# A minibinder series against a Salmonella secretion system chaperone

The surface that the binder covered on this Salmonella secretion system chaperone was mostly helical and rich in leucine. Among its nonpolar side chains lay a tyrosine, an arginine and a short acidic stretch running from a loop into a helix.

Target sequence: MKKDPTLQQAHDTMRFFRRGGSLRMLLDDDVTQPLNTLYRYATQLMEVKEFAGAARLFQLLTIYDAWSFDYWFRLGECCQAQKHWGEAIYAYGRAAQIKIDAPQAPWAAAECYLACDNVCYAIKALKAVVRICGEVSEHQILRQRAEKMLQQLSDRS

Starting minibinder, 63 residues: MSREESSRLIIFVVLRALEVPPPPSFSPEEIEYFERLADRGEIDRGAMILVLVLRAIVPEERA

Backbone model:
């Protein structure tokens, strides 16, 4: 009845991550403090424009906790700074799925779509920014920027 | 090993595995000490799991 334990364990591990599990769920709290220190160091690397090193650290952090908006958004920022548009768009997309009410992620994705000349998806992302911002006072500057950009893209047709 | 020293060893081993230079707060003596521990395999279980997962998933998964 019982299958090869190694094969069953591999299938269970693959299923765990495929269903949105993260390494954090498998590790105890002993790694929390050093990982927080690594996060701070990664932000310091960004400050001195060492984006490749910072990206490697944020990438590890997304593996540790795949449901962190901050880890994905920071990874996107590092990829965008290196002009790795596809990787940045993927990271910002993951961040947007985690916080559906944070317009910063679709805004950053729109910037990347425009940088690689994907106007169609840039427009879709900018429309999402406007919708998310709504009438929330703290988002009105960003909303106005997105609306202005949408108008400019429409005028270029 | 103290909790603080263990935490710094985890940081060092991760940075080494990712080929990211350690911050200036790591002295040359501390770096040499941690390199000897890492070479002897005397690293924290959490650090080992993080490195092994990263090497097994990221390079082969293309994810």
């Amino acid at each position: 009845m019982k299958k090869d334990p190694t094969l069953q364990q591999a299938h269970d591990t693959m299923r765990f991550f495929r269903r949105g599990g993260s390494l954090r769920m498998l590790l105890d709290d002993d790694v929390t403090q050093p990982l927080n220190t690594l996060y701070r160091y990664a932000t310091q690397l960004m400050e001195v424009k060492e984006f490749a090193g910072a990206a490697r650290l944020f990438q590890l952090l997304t593996i540790y906790d795949a449901w962190s908006f901050d880890y994905w958004f920071r990874l996107g920022e590092c990829c965008q700074a290196q002009k790795h548009w596809g990787e940045a768009i993927y990271a910002y997309g993951r961040a947007a799925q985690i916080k559906i009410d944070a317009p910063q992620a679709p805004w950053a994705a729109a910037e990347c779509y425009l940088a690689c000349d994907n106007v169609c998806y840039a427009i879709k992302a900018l429309k999402a920014v406007v919708r998310i911002c709504g009438e929330v006072s703290e988002h009105q500057i960003l909303r106005q920027r997105a609306e202005k950009m949408l108008q400019q893209l429409s005028d270029r047709s | 090993m103290s909790r603080e020293e263990s935490s710094r060893l985890i940081i060092f081993v991760v940075l080494r595995a990712l080929e990211v230079p350690p911050p200036p707060s790591f002295s040359p003596e501390e770096i040499e000490y941690f390199e000897r521990l890492a070479d002897r395999g005397e690293i924290d279980r959490g650090a080992m799991i993080l490195v092994l997962v990263l090497r097994a998933i990221v390079p082969e998964e293309r994810a």

Initially, binder helix 1 lay across target Pro34, Leu38 and Leu57, the following loop met target Tyr41, and helix 3 covered target Leu23, Leu27 and Leu60. All structures here were computed rather than measured, so every effect on binding is a prediction. Each candidate was built on and compared with the reference, the best design up to that point.

## L15A + E19D

L15A + E19D gave a poorer predicted binder. Binder Leu15, in helix 1, had nestled against target Leu38, Tyr41 and Leu57, whereas alanine made no lasting contact. In the binder loop, Asp19 lost the backbone hydrogen bond that Glu19 made to target Arg56. Either loss could have contributed.

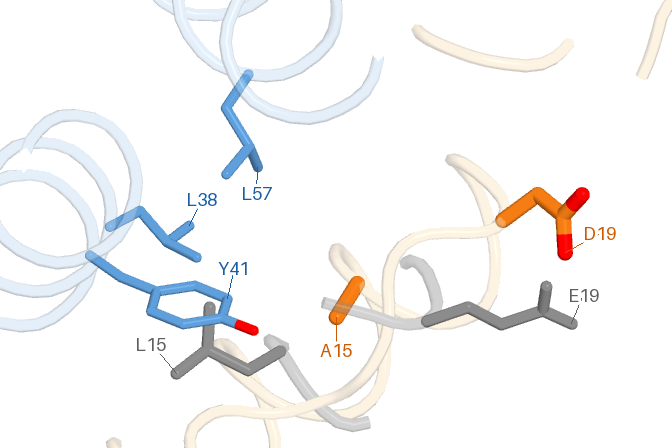
L15A + E19D beside target Leu38, Tyr41 and Leu57, with old side chains gray, new ones orange and target residues blue. Here and below, any dashes link polar atoms that lie close in one sampled model; the text follows the consensus of the predictions, so the two can differ.

## I10V + L50V

The I10V + L50V candidate was a poorer predicted binder. Valine at binder position 10 still met target Pro34, but at position 50, in helix 3, it only grazed target Leu27 and Val31. Leucine had rested against that Leu27, so looser packing seemed the likelier cause.

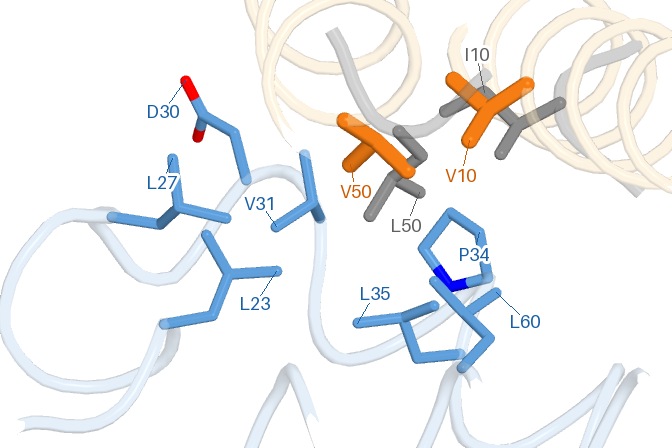
I10V + L50V with target residues including Leu27, Val31 and Pro34.

## L15F + L54K

L15F + L54K produced a far poorer predicted binder, with no reliable placement on the target. Phenylalanine may have crowded the site of binder Leu15, while lysine put a charge where binder Leu54, in helix 3, had touched target Leu60. The effects could not be separated.

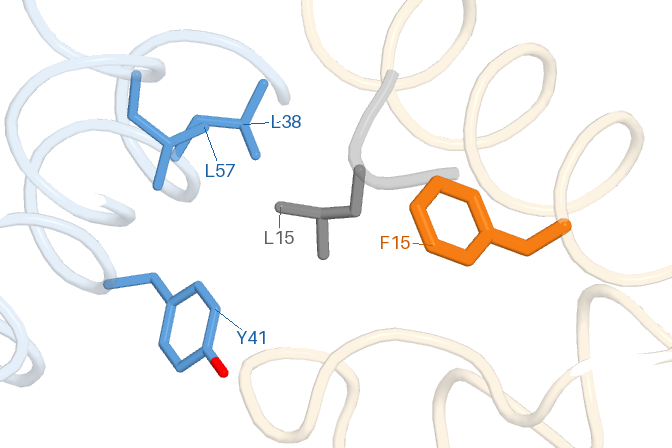
L15F laid onto the reference pose, beside target Leu38, Tyr41 and Leu57.

## I49V + I57V

With I49V + I57V, predicted binding was about unchanged, and neither substitution was kept. In helix 3, binder Val49 retained target Leu27, while position 57 exchanged target Phe17 for Ile63. Both smaller side chains apparently still found adequate nonpolar partners.

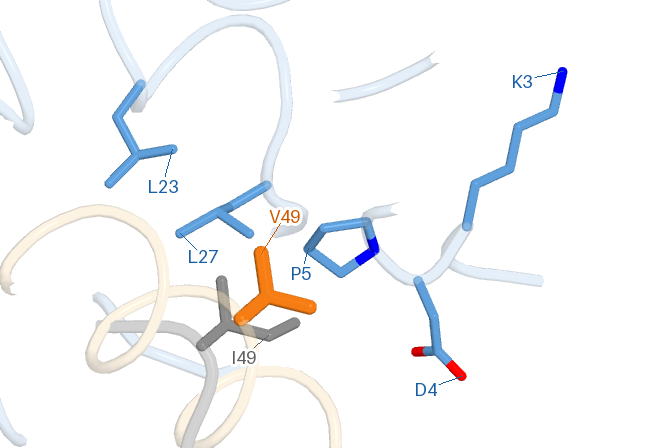
I49V with target residues including Leu23 and Leu27.

## G46S + P59A

G46S + P59A made a better predicted binder and became the reference. The new helix 3 residues touched the target only lightly, Ser46 at target Leu27, Asp28 and Val31, and Ala59 at target Leu7 and Ala10.

The pose shifted, however. Binder Val53 gained target Phe17 and Ile63, and binder Ala56 reached target Ala10, while binder Leu18 left target Leu60 and binder Glu19 lost its bond to target Arg56. The benefit may have come from this reseating, which neither substitution could claim alone.

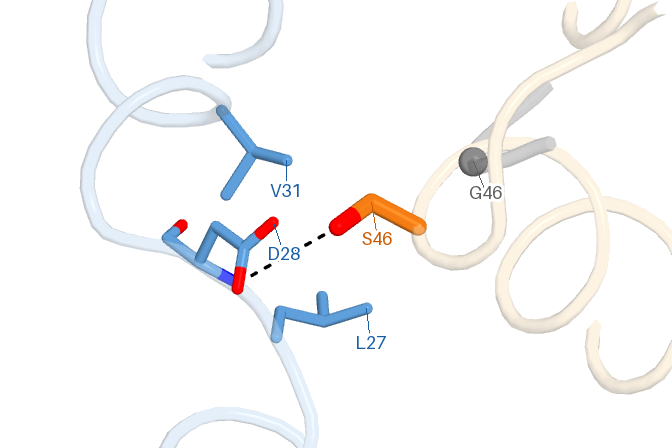
G46S beside target Leu27, Asp28 and Val31.

## L15R

L15R yielded a far poorer predicted binder, and no dependable complex emerged. Arginine's long, charged side chain was probably ill suited to the nonpolar site formed by target Leu38, Tyr41 and Leu57.

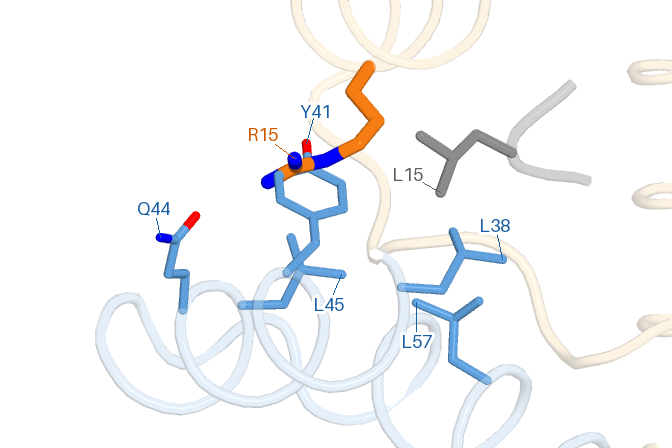
L15R laid onto the reference pose, with target residues including Leu38, Tyr41 and Leu57.

## P22M + I49Y

Combining P22M + I49Y gave a poorer predicted binder. Locally little changed: binder loop position 22 still skimmed target Tyr41, and binder Tyr49 kept target Leu27. Farther along helix 3, Ala56 lost target Thr13, Ile57 lost target Gln59, and Glu61 lost its salt bridge to target Arg56. These losses perhaps outweighed new contacts from helix 1 and the loop.

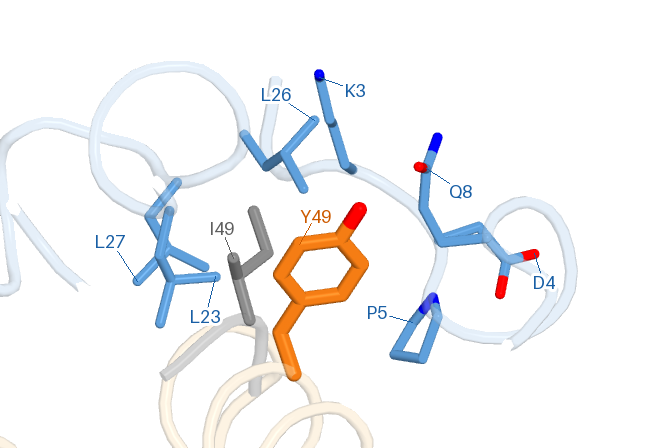
I49Y with target residues including Leu23, Leu26 and Leu27.

## E60N

E60N was a comparable predicted binder and was not carried forward. Binder Glu60, in helix 3, had touched target Met14 and formed a salt bridge with target Arg18; asparagine held neither. That ion pair apparently added little, as is common when water competes for the charges.

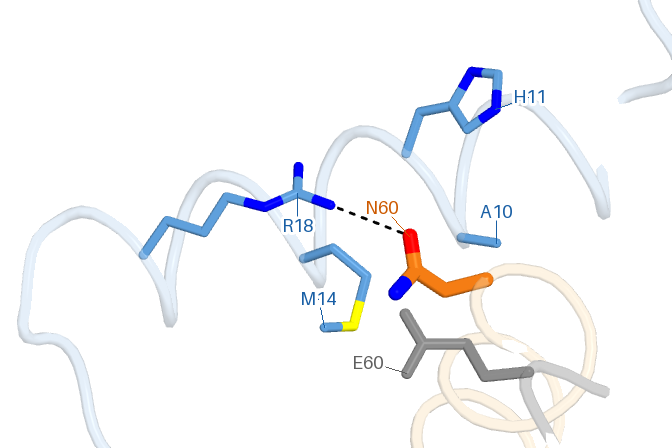
E60N beside target Ala10, His11, Met14 and Arg18.

## D44S

D44S gave a better predicted binder and joined the reference. Binder Asp44, in the loop before helix 3, had no stable target partner, whereas serine hydrogen-bonded to target Asp30. Binder Ile10 also gained that aspartate, and binder Ser46 settled against target Leu27. Exchanging a carboxylate for a hydroxyl plausibly relieved repulsion from the acidic stretch while supplying a donor.

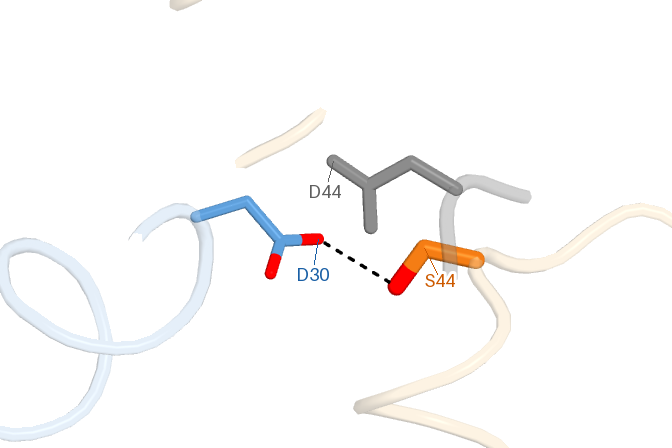
D44S beside target Asp30.

## L18K + P22F

The L18K + P22F candidate was a far poorer predicted binder and could not be placed with confidence. Binder Leu18, at the end of helix 1, had lain against target Arg56 and Leu57, with a backbone hydrogen bond to the arginine. Lysine there could have been repelled, although replacing binder Pro22 might also have loosened the loop.

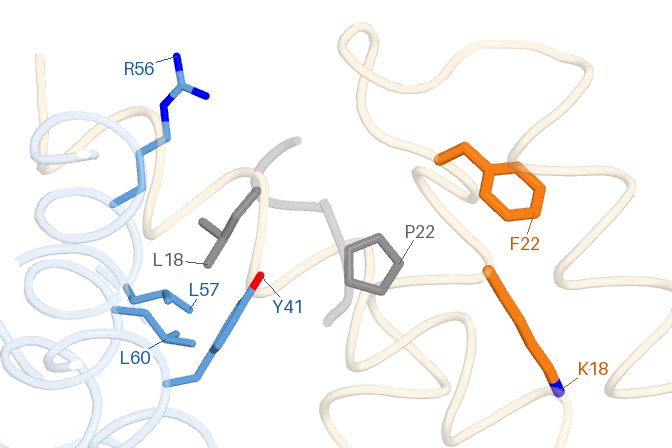
L18K + P22F laid onto the reference pose, beside target Tyr41, Arg56, Leu57 and Leu60.

## S46H

S46H made a far poorer predicted binder. In the reference, binder Ser46 hydrogen-bonded to the backbone of target Asp28. Histidine touched target Leu27 and Asp28 but lacked that bond. Binder Ser44 and Ile10 also lost target Asp30, and binder Ile49 lost target Leu27, suggesting that the ring wedged this region apart.

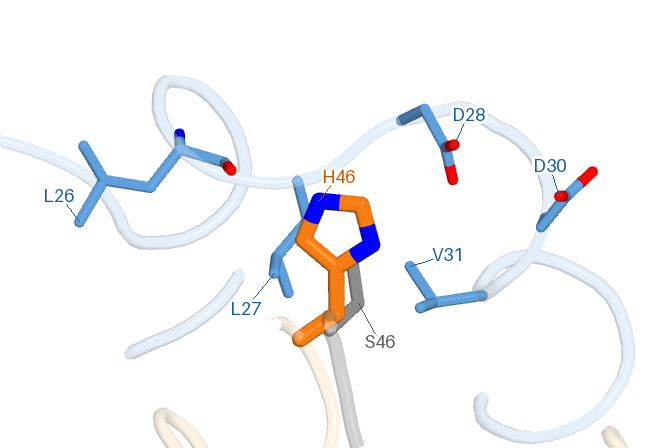
S46H with target residues including Leu27, Asp28 and Asp30.

## S7A

S7A left predicted binding much the same, and the reference stood. Alanine at this helix 1 position met target Pro34 just as serine had, so the hydroxyl appeared dispensable.

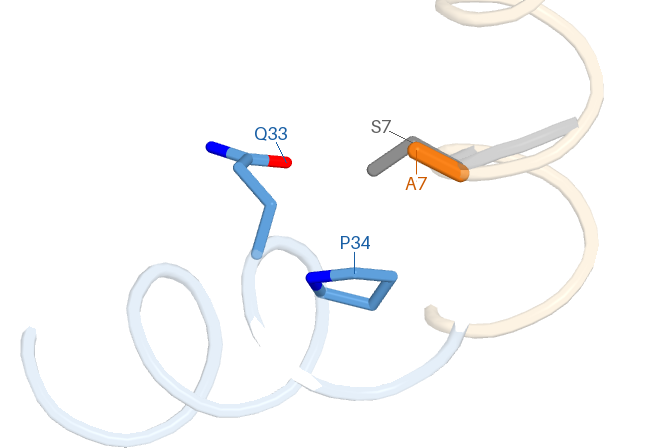
S7A beside target Gln33 and Pro34.

## L50A + E61Y

L50A + E61Y resulted in a far poorer predicted binder. Binder Leu50 had covered target Leu27 and Val31, but alanine scarcely reached the latter. Binder Tyr61 gained packing and backbone hydrogen bonds with target Phe17 and Arg18. These evidently could not offset the losses, which included the bonds from binder Leu18 to target Arg56 and binder Ser44 to target Asp30.

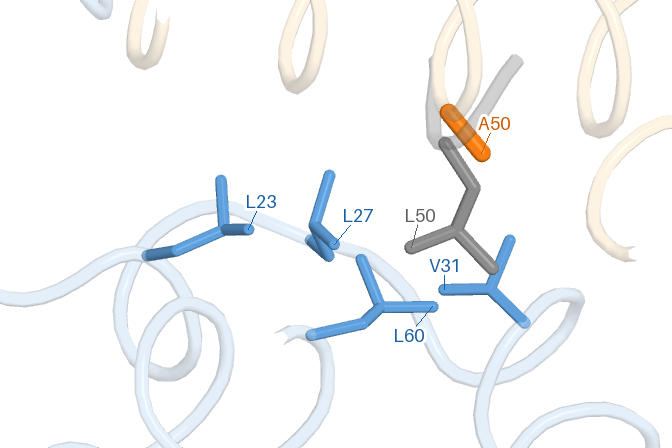
L50A beside target Leu23, Leu27, Val31 and Leu60.

## I11V + L52P

I11V + L52P was a better predicted binder, and both substitutions were kept. Binder Val11 retained target Pro34, Thr37 and Leu38, while position 52 had no persistent target contact before or after. Elsewhere, binder Ser46 gained a hydrogen bond to target Asp30, and binder Ile57 gained target Gln59 and Leu60. Proline usually strains a helix and may have adjusted helix 3, but the local contacts did not explain the result.

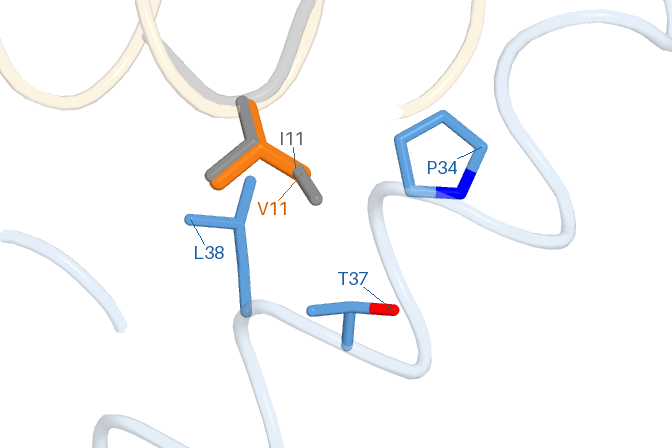
I11V beside target Pro34, Thr37 and Leu38.

## S46G + L50I

With S46G + L50I, the candidate was a far poorer predicted binder. Glycine gave up the serine's hydrogen bonds to target Asp28 and Asp30, and binder Ser44 and Ile10 lost Asp30 too. Binder Ile50 kept target Leu23 but traded Leu27 for Leu60. Both the broken polar network and the altered packing could have mattered.

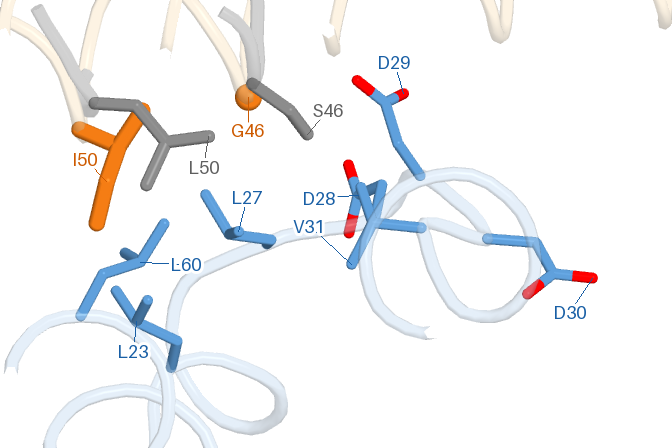
S46G + L50I with target residues including Leu23, Leu27, Asp28, Asp30 and Leu60.

## P23M + I57V

P23M + I57V gave a far poorer predicted binder, without a trustworthy bound arrangement. Binder Pro23 had rested on target Tyr41, and binder Ile57 on target Arg56, Gln59, Leu60 and Ile63. The earlier tolerance of I57V cast suspicion on losing the loop proline, but position 57 had since acquired different partners.

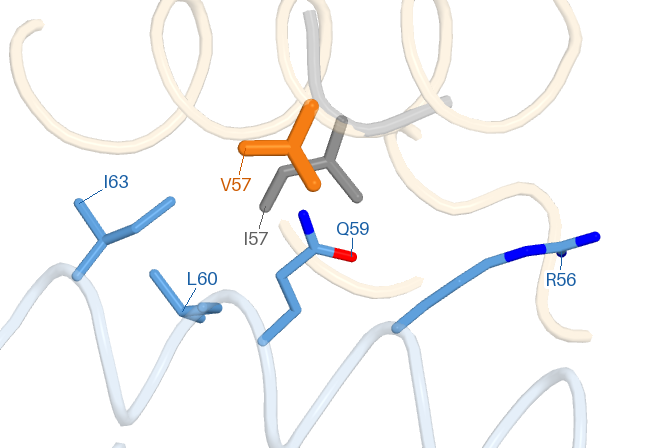
I57V laid onto the reference pose, beside target Arg56, Gln59, Leu60 and Ile63.

## L15D + R45F

The L15D + R45F candidate was a far poorer predicted binder, its position on the target unresolved. Aspartate placed a charge at the nonpolar site of binder Leu15. Binder Arg45, opening helix 3, had bonded to the backbone of target Leu26 and formed a salt bridge with target Asp28, chemistry that a phenylalanine side chain cannot supply. Either change might have sufficed.

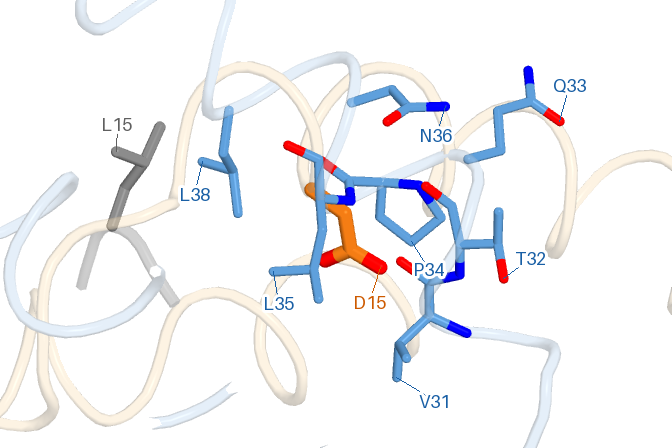
L15D laid onto the reference pose, with target residues including Val31, Pro34 and Leu38.

## The resulting design and the target's preferences

The best design carried I11V + D44S + G46S + L52P + P59A. It was a far better predicted binder than the start, with a confidently modelled interface.

Final sequence: MSREESSRLIVFVVLRALEVPPPPSFSPEEIEYFERLADRGEISRSAMILVPVLRAIVAEERA

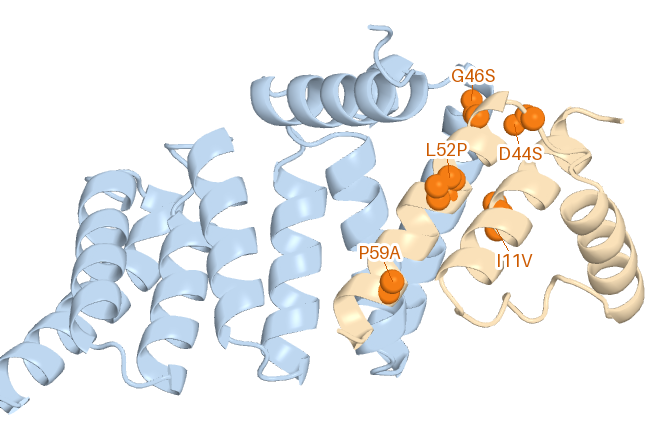
The final complex, with the target pale blue, the binder pale orange and side chains differing from the start as orange spheres.

The predictions favored an aliphatic core: binder Val11, Leu15 and Leu18 over target Pro34, Leu38 and Leu57, and binder Leu50, Leu54 and Ile57 over target Leu23, Leu27, Leu60 and Ile63. Between them, binder Pro23 lay against target Tyr41. Facing target Asp28 and Asp30, the preference was for small hydrogen-bond donors at binder positions 44 and 46, with Arg45 supplying positive charge.

The clearest things to avoid in the binder were arginine at 15, an acid at 44 and histidine's bulk at 46. Paired substitutions argued more tentatively against other replacements of Leu15, shortening Leu50, lysine at 18 or 54, and removing Pro23 or Arg45. The binder's Ser7 hydroxyl and Glu60 salt bridge mattered little to predicted binding.